# Fitting an antibody to an acyl carrier protein

A methionine sits on a helix of this acyl carrier protein from Paenibacillus, a nonpolar side chain with an arginine and a glutamate for neighbors. Our antibody Fv faces this surface.

Target sequence: MDPSQQIRELIIEVTKLEQDTPFSPDLPLSELGLHSMRVVELIVKLETAFDIEISDDVTVEDFQTLQHIISLVEGILNE

Starting design: VH: EVQLVESGGGLVQPGGSLRLSCAASEFNFDRSIMSWVRQAPGKGLEWVSVIINKRMSAYADSVKGRFTISRDNSKNTLYLQMNSLRAEDTGVYYCAREDSGRFDYWGQGTLVTVSS VL: DIQMTQSPSSLSASVGDRVTITCQASQDIYNDLNWYQQKPGKAPKLLIFDGSTLRTGVPSRFSASGSGTDFTFTISSLQPEDIATYYCHQSHSLGQTFGQGTRLEIK

Modelled complex:
């Protein structure tokens, strides 16, 4: 399974960008407007999309880039 | 379609307590962000509290330490426990579903009156 | 908290008039701004979200624009059923806030 495309689509949705907006997996998501309440919305959407619970020990760094979020989600899915 | 029905409002003396309920149906309540929004008579809307998931919630400064938002996903019910009530807490209390930063569905409201 | 300053507090206009309501945020909120209509005795209804997007089923005479700190809501041709109070709402921060509302009346 490759969650990276699904996570990318969720990021685009919560940052209110046009569908299929390209961005590097290493781009700081704060440059796309991912902050504050949008991170909260993304957490809820990730939990729903992957049927997971994101723990309360996640940090701002876990949501810094697409690659960090992929690693977080894949880490939970492999538990 | 989406339905939200508040209950538990009433007349209470200052310093008293009430618990409001919001029965939800026709959507995935378990995965939804839910809020309470209140309105004093003749006044504007004031956000009160949000529950994001089972661990994350937030409150307006005016109610912190006195109100507790909670949910029972097995009953599709949102709660607001209101303690140490003050006259300024008088108003209609709405539950609302949030989707992507907006309140897309609202209940009819339940009236809370805090008066001697 | 992010403060939302809504203007005017009340407005009286004739059927067919163009009506404009403004909202100013105390900090940059991007397009995290929504508009609600509330008729007396009723719950608010969402009309416009993400700064400018009409909710499905909302008449096209309603529109809105803005991003950052300055937002405008417009009714292009006021109808009798548009008598209501209108609120802006920021959903940028976890502590969400509303403007104080604009009560709209027909002359």
């Amino acid at each position: 399974m490759d969650p990276s495309q699904q996570i990318r689509e969720l990021i685009i949705e919560v940052t209110k960008l046009e569908q299929d907006t390209p961005f590097s997996p290493d781009l700081p998501l704060s440059e796309l407007g991912l902050h504050s309440m949008r991170v909260v919305e993304l957490i809820v959407k990730l939990e729903t999309a992957f049927d997971i619970e994101i723990s309360d020990d996640v940090t701002v760094e876990d949501f810094q880039t697409l690659q960090h979020i992929i690693s977080l989600v894949e880490g939970i899915l492999n538990e | 379609e989406v339905q939200l029905v508040e209950s538990g409002g009433g007349l209470v003396q200052p310093g008293g307590s009430l618990r409001l309920s919001c029965a939800a149906s026709e959507f995935n309540f378990d995965r939804s962000i839910m809020s309470w929004v209140r309105q004093a008579p003749g006044k504007g809307l004031e956000w009160v509290s949000v529950i994001i998931n089972k661990r994350m919630s937030a409150y307006a400064d005016s109610v912190k330490g006195r109100f507790t938002i909670s949910r029972d996903n097995s009953k599709n019910t949102l709660y607001l426990q209101m303690n140490s009530l003050r006259a300024e807490d008088t108003g209609v209390y709405y539950c609302a579903r949030e989707d992507s930063g907006r309140f897309d569905y609202w209940g009819q409201g339940t009236l809370v009156t805090v008066s001697s | 908290d992010i403060q939302m300053t809504q203007s005017p507090s009340s407005l009286s206009a004739s059927v067919g008039d163009r009506v404009t309501i403004t909202c100013q945020a105390s900090q940059d909120i991007y397009n995290d701004l929504n508009w609600y209509q509330q008729k007396p005795g009723k719950a608010p209804k969402l009309l416009i979200f993400d700064g400018s997007t009409l909710r499905t089923g909302v008449p096209s005479r309603f529109s809105a624009s803005g991003s950052g700190t300055d937002f405008t809501f417009t009714i292009s041709s006021l109808q009798p059923e548009d008598i209501a109070t209108y609120y802006c709402h920021q959903s940028h921060s976890l502590g969400q806030t509303f403007g104080q509302g604009t009560r709209l009346e027909i002359k």

Every structure and binding verdict here comes from computation, not from experiment. Binder residues are marked VH or VL and numbered sequentially along each chain; unmarked residues, such as that methionine, M37, belong to the target. Each candidate is built on the best design so far, the incumbent, and compared with it.

## Candidate 1

Q: VH S100 grazes K16, E41 and K45, and VL S91 grazes M37. Does VH S100->N / VL S91->Y bring stronger predicted binding than the starting design's?

A: No; predicted binding roughly matches, so the start remains the incumbent. The VH N100 backbone hydrogen-bonds to E41, VL Y91 and VL N31 both bond to K16, and VH D99 gains a salt bridge with K45. These added contacts leave the tie unexplained.

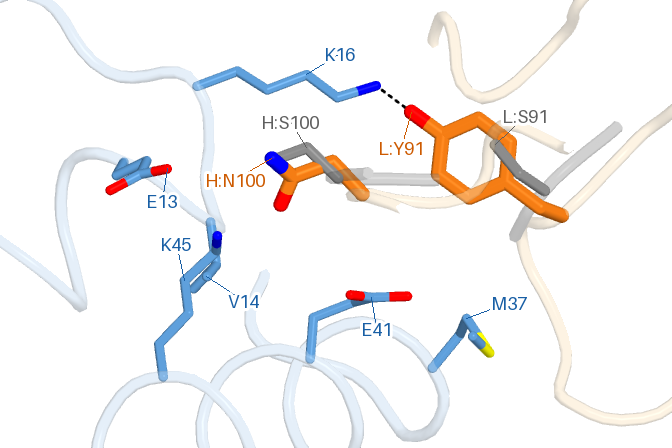
VH S100->N / VL S91->Y near K16, M37, E41 and K45, with old side chains gray, new ones orange and target residues blue. In every panel, a dashed line is a polar contact in that particular model; a bond that most other predictions lack is treated as absent in the text.

## Candidate 2

Q: VL D32 forms salt bridges with K16 and R38. Which tag fits VL D32->Q: better, worse or tie?

A: Worse, by prediction, and the swap is dropped. The glutamine rests against R38 with neither salt bridge, and VH R102 now lies near the similarly positive K16. This basic patch probably prefers a negative partner to a neutral amide.

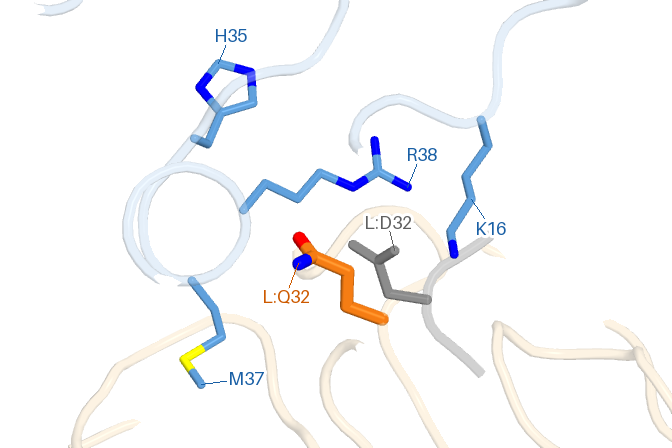
VL D32->Q with target K16, H35, M37 and R38.

## Candidate 3

Q: VL D50 lies against K16 in a salt bridge, while VL S93 skims S36 and M37. Weaker or stronger: the binder with VL D50->G / VL S93->K?

A: Weaker in the model, so the incumbent stays. The glycine has no lasting contact and the lysine still only skims, although VL L94 gains contact with M37. The lost salt bridge is the likelier cause, but neither swap is tested alone.

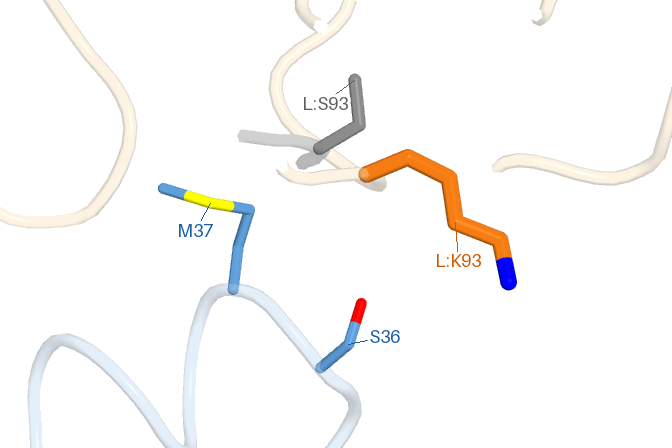
VL S93->K beside target S36 and M37.

## Candidate 4

Q: VH R55 hydrogen-bonds to the I54 backbone and leans on D56; VL D32 pairs with K16 and R38. Statement: VH R55->T / VL D32->A would impair recognition. True?

A: Not true; predicted recognition stays about steady, and the incumbent is unchanged. VL A32 loses touch with the target, and VL D50 sits less snugly on K16. Meanwhile VH T55 contacts D56 and bonds to its backbone, VH N53 meets E47 and bonds to the I54 backbone, and VH M56 reaches I54. These gains in CDR-H2 may offset the missing salt bridges.

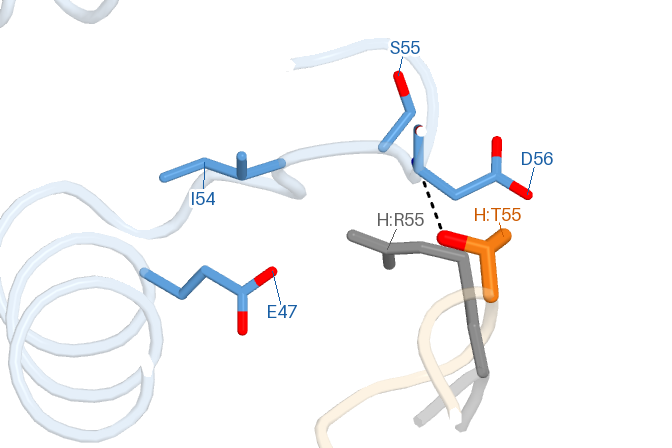
VH R55->T with target E47, I54, S55 and D56.

## Candidate 5

Q: VH R55 still touches I54 and D56, and VL H92 rests on H35. Does VH R55->T / VL H92->Y leave the Fv binding better or worse than the incumbent?

A: Better, as computed, and both swaps carry forward. VH T55, VH N53 and VH M56 make the same contacts as in candidate 4, now with VL D32 intact. VL Y92 stays against H35 and adds a hydrogen bond to it through its own backbone. The shorter threonine may let its loop settle onto the target, though the tyrosine could share the credit.

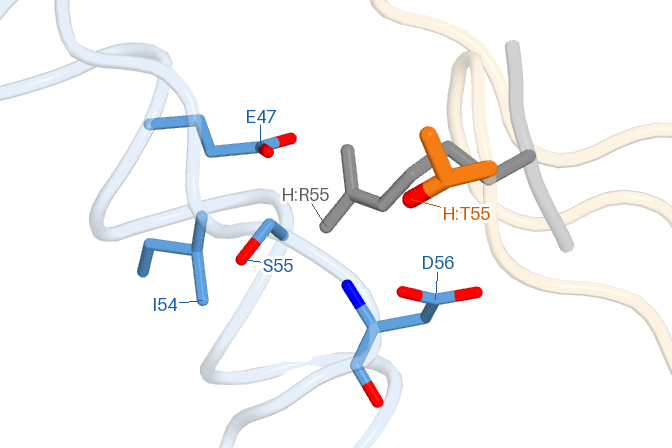
VH R55->T facing target E47, I54, S55 and D56.

## Candidate 6

Q: VH R31 lies against E47 and forms a salt bridge with D51; the VH S100 backbone bonds to E41. In your opinion, does VH R31->N / VH S100->N push affinity up or down?

A: Down, the model predicts, so neither is kept. VH N31 only brushes V44 and T48, while VH N100 preserves the backbone bond. Hydrogen bonds around H35 also rearrange. Since VH S100->N was part of an earlier tie, suspicion falls on losing the arginine's reach and charge.

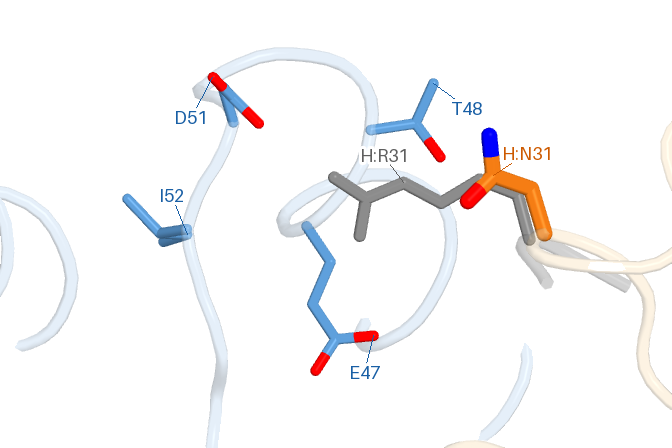
VH R31->N with target E47, T48, D51 and I52.

## Candidate 7

Q: VL L94 hydrogen-bonds to S36 through its backbone. Does VL L94->V bring about stronger binding than the incumbent's?

A: No; modelled binding is about level, and the leucine stays. Valine nestles against S36 and M37, suggesting that either branched, nonpolar side chain can serve here.

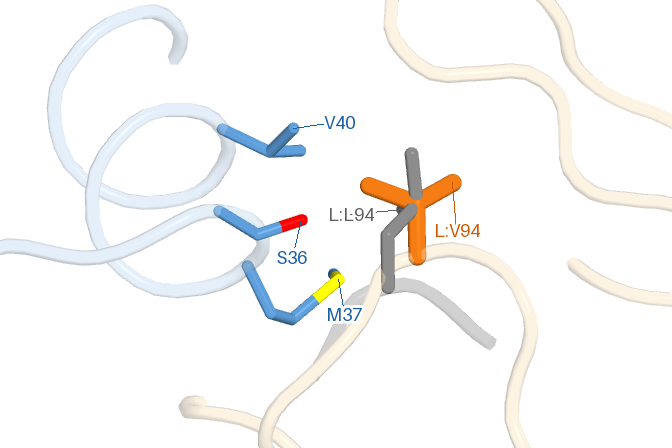
VL L94->V beside target S36, M37 and V40.

## Candidate 8

Q: VH R31, VH K54 and VL D50 form salt bridges with D51, E53 and K16 respectively, and VL S93 skims S36 and M37. Is VH R31->Y / VH K54->A / VL D50->A / VL S93->D better, worse or a tie?

A: Worse in the prediction, and the set is discarded. VH Y31 lies on E47 and T48 and hydrogen-bonds to D51, VH A54 loses contact, and VL A50 still touches K16. VL D93 remains peripheral, while VL L94 loses its bond to S36. The remaining contacts probably cannot replace the charge pairs, though no single swap can be blamed.

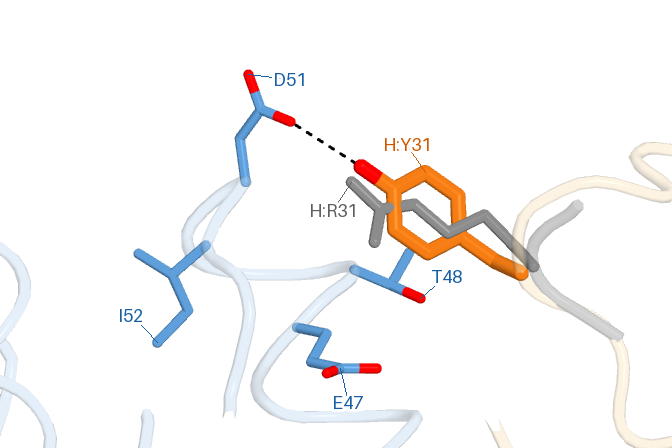
VH R31->Y with target E47, T48, D51 and I52.

## Candidate 9

Q: VH E98 sits close to the target's E41. Weaker or stronger: the binder with VH E98->L?

A: Stronger, by prediction, making this the incumbent. The leucine presses against M37, as VL Q96 now does, and VL L94 reaches V40. The swap plausibly helps twice, removing repulsion between acids and giving the methionine a nonpolar neighbor.

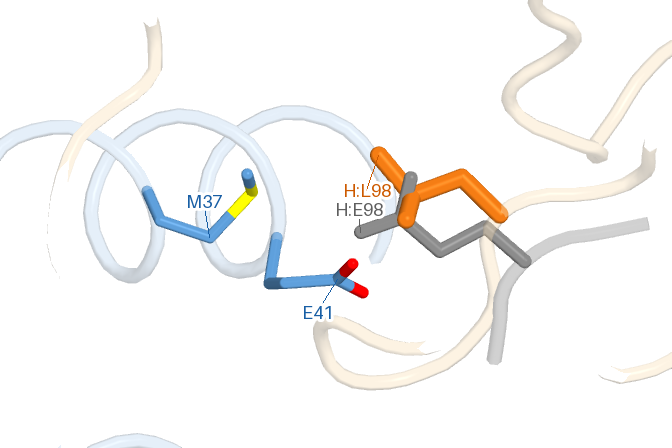
VH E98->L with target M37 and E41.

## Candidate 10

Q: VH I52 and VL L94 touch V40, and VH A58 has no regular partner. The backbones of VH S100 and VL L94 bond to E41 and S36 respectively. Statement: VH I52->V / VH A58->Y / VH S100->D / VL L94->V would impair recognition. True?

A: Not true; recognition is predicted to improve, and all four swaps are adopted. Both valines contact V40, the tyrosine grazes it, and both backbone bonds survive. VH D100 forms a salt bridge with K16 as VL D32 gives up its own, and VH R102 comes near that lysine. VL Y92 gains a backbone-to-backbone bond with M37. The new charge pair may contribute, but its effect is not isolated.

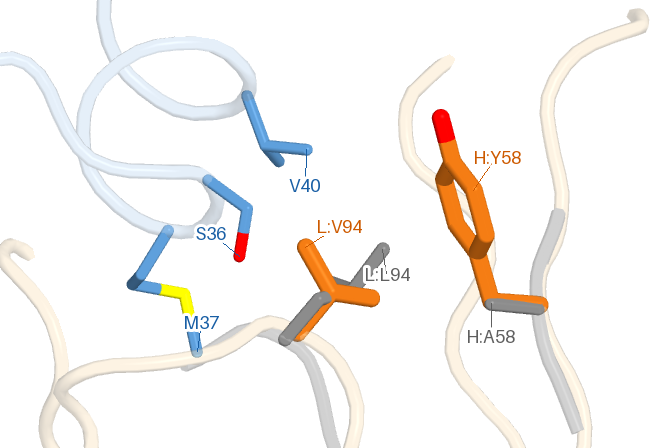
VL L94->V / VH A58->Y with target S36, M37 and V40.

## Candidate 11

Q: VH N53 bonds to E47 and the I54 backbone, VH L98 touches M37, VL D32 pairs with R38, and VL V94 meets S36 and V40. Does VH N53->L / VH L98->N / VL D32->G / VL V94->A leave binding better or worse?

A: Far worse, as computed, so the incumbent stands. The model cannot place this Fv reliably on the target, leaving no new contacts to interpret. Disturbing polar and nonpolar contacts together probably removes too much support.

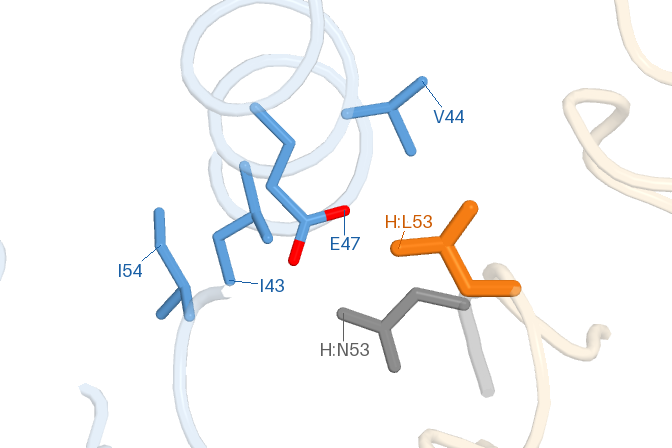
VH N53->L with target I43, V44, E47 and I54.

## Candidate 12

Q: VH D99 lies near the like-charged E41, and VL S91 grazes M37. Would you expect VH D99->Y / VL S91->A to push affinity up or down?

A: Neither direction, it seems from the model, and the pair is set aside. The tyrosine finds no stable partner, the alanine brushes H35 and M37, and VH K54 regains its salt bridge with E53. Unlike in candidate 9, the acid's replacement adds no packing, which may explain the tie.

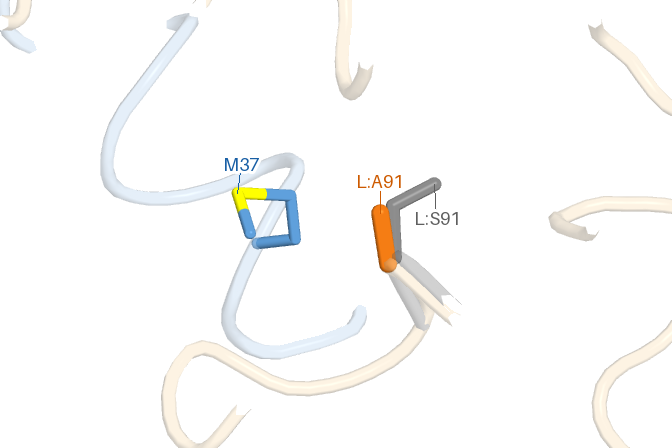
VL S91->A beside target M37.

## Candidate 13

Q: In this incumbent, VH T55 only skirts the loop from E53 to D56. Does VH T55->S bring about stronger binding?

A: No; predicted binding is much the same, and threonine stays. Serine touches D56 and bonds to its backbone, as threonine did earlier. Either small hydroxyl side chain appears to fit.

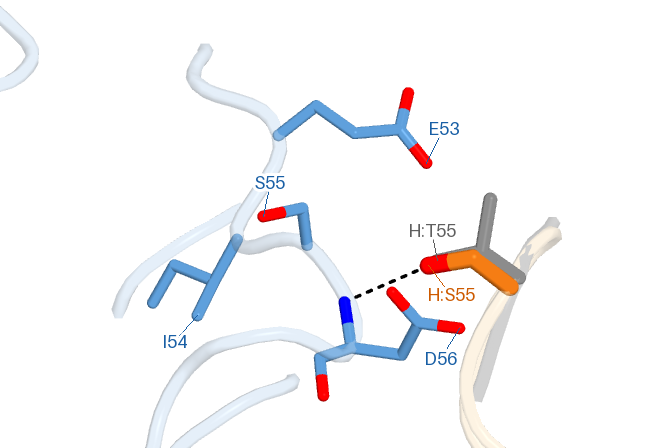
VH T55->S along target E53, I54, S55 and D56.

## Candidate 14

Q: VL T53 makes no consistent contact, and VL S91 grazes M37. How would you tag VL T53->N / VL S91->A: better, worse or tie?

A: A computed tie, so nothing changes. The asparagine stays clear of the target, the alanine settles on M37, and VH K54 pairs with E53. However, VL V94 loses its packing against S36 and V40, so gains and losses may cancel.

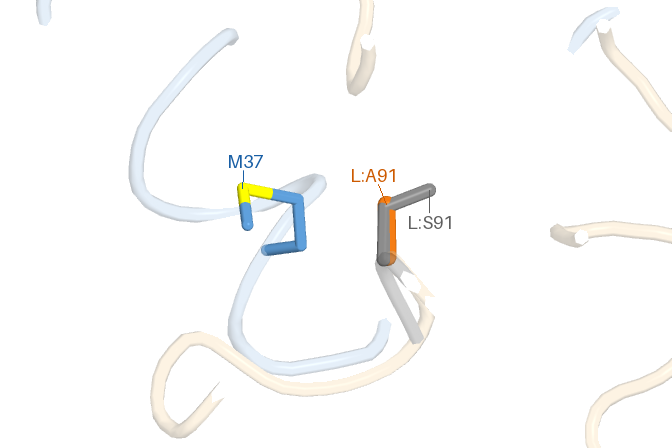
VL S91->A next to target M37.

## Candidate 15

Q: VH Y58 grazes V40, VH D99 is near E41, VH D100 engages K16 and E41, and VL Y92 meets H35 and M37. Weaker or stronger: the binder with VH Y58->L / VH D99->E / VH D100->P / VL Y92->L?

A: Much weaker in the prediction, and none is kept. VH L58 and VH E99 make no lasting contact, while VL L92 retains the tyrosine's partners and adds a backbone bond to S36. VH P100 touches E41 but has neither a charge for K16 nor a backbone NH to donate. VH I33 also slips off V40 and E41, and VH L98 off M37. Proline may distort CDR-H3, though the other swaps could contribute.

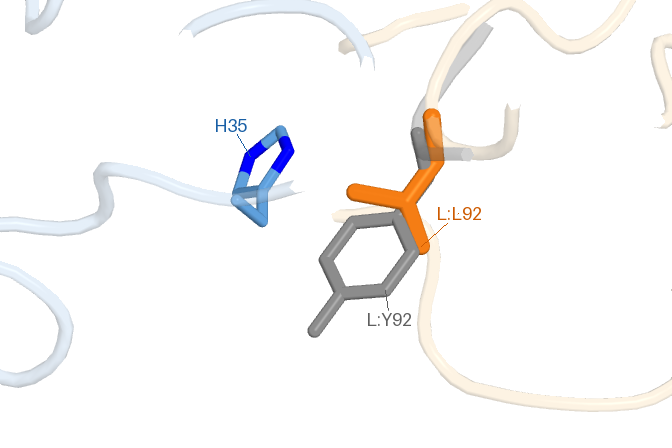
VL Y92->L beside target H35.

## Candidate 16

Q: VL Q96 rests against M37. Statement: VL Q96->Y would impair recognition of the target. True?

A: True; predicted recognition is severely impaired, and glutamine stays. The tyrosine still touches M37, while VL V94 loses contact with V40. That modest change hardly explains so large a drop; perhaps the ring crowds the space around the methionine.

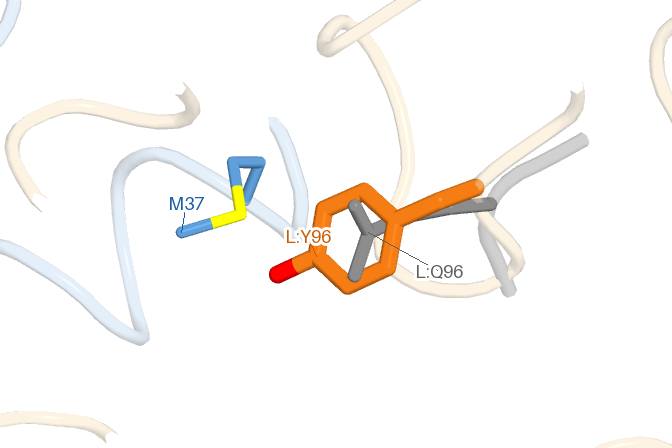
VL Q96->Y beside target M37.

## Candidate 17

Q: VL S93 skims S36 and M37. Can you tell whether VL S93->H leaves binding better or worse than the incumbent's?

A: Neither; modelled binding looks about equal, and serine stays. Histidine touches the same residues just as lightly, and VH D99 is no longer close to E41. This side chain probably contributes little to the interface.

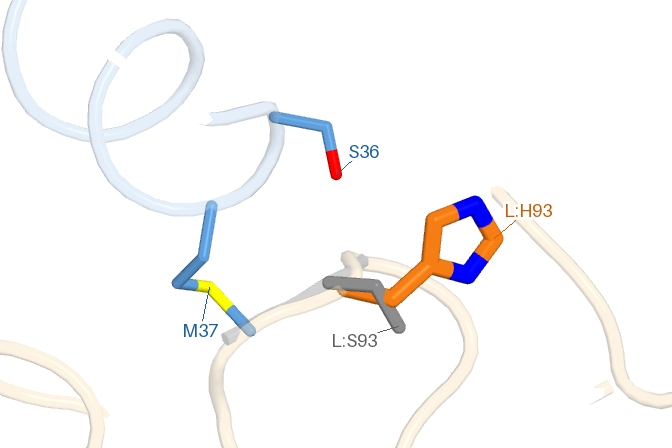
VL S93->H beside target S36 and M37.

## What the target wants

The best design is candidate 10, predicted to bind far better than the start. It carries VH I52->V / VH R55->T / VH A58->Y / VH E98->L / VH S100->D / VL H92->Y / VL L94->V.

Final design: VH: EVQLVESGGGLVQPGGSLRLSCAASEFNFDRSIMSWVRQAPGKGLEWVSVIVNKTMSYYADSVKGRFTISRDNSKNTLYLQMNSLRAEDTGVYYCARLDDGRFDYWGQGTLVTVSS VL: DIQMTQSPSSLSASVGDRVTITCQASQDIYNDLNWYQQKPGKAPKLLIFDGSTLRTGVPSRFSASGSGTDFTFTISSLQPEDIATYYCHQSYSVGQTFGQGTRLEIK

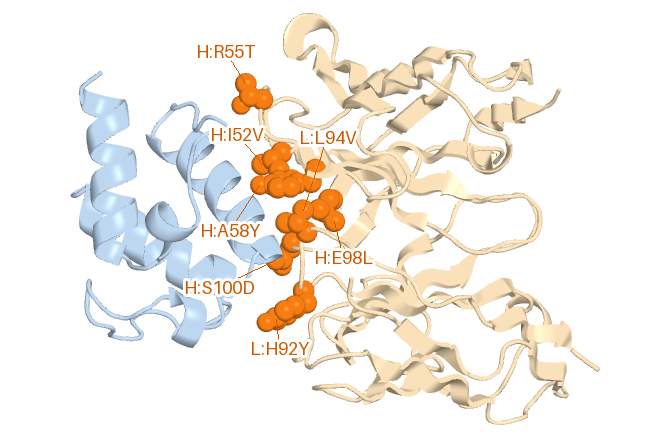
The final complex, with the target pale blue, the binder pale orange and side chains that differ from the start as orange spheres.

The predictions favor modestly sized nonpolar side chains over M37, V40 and V44, supplied by VH L98, VH I33, VH V52 and VL V94. Of the adopted swaps, only VH E98->L shows a benefit on its own. VL Q96 flanks M37, and VL Y92 lies against H35.

Around this center, they favor complementary charges: acids at VL D32, VL D50 and VH D100 for the K16 and R38 patch, and a long basic side chain, VH R31, for D51. They also appear to favor a small hydroxyl residue at VH position 55, with VH N53 bonding to E47 and I54, and the backbones of VH D100 and VH G101 bonding to E41.

They argue against an acid at VH position 98, a bulky ring at VL position 96 and stripping away salt bridges. Less certainly, they also disfavor proline at VH position 100, where the backbone meets E41.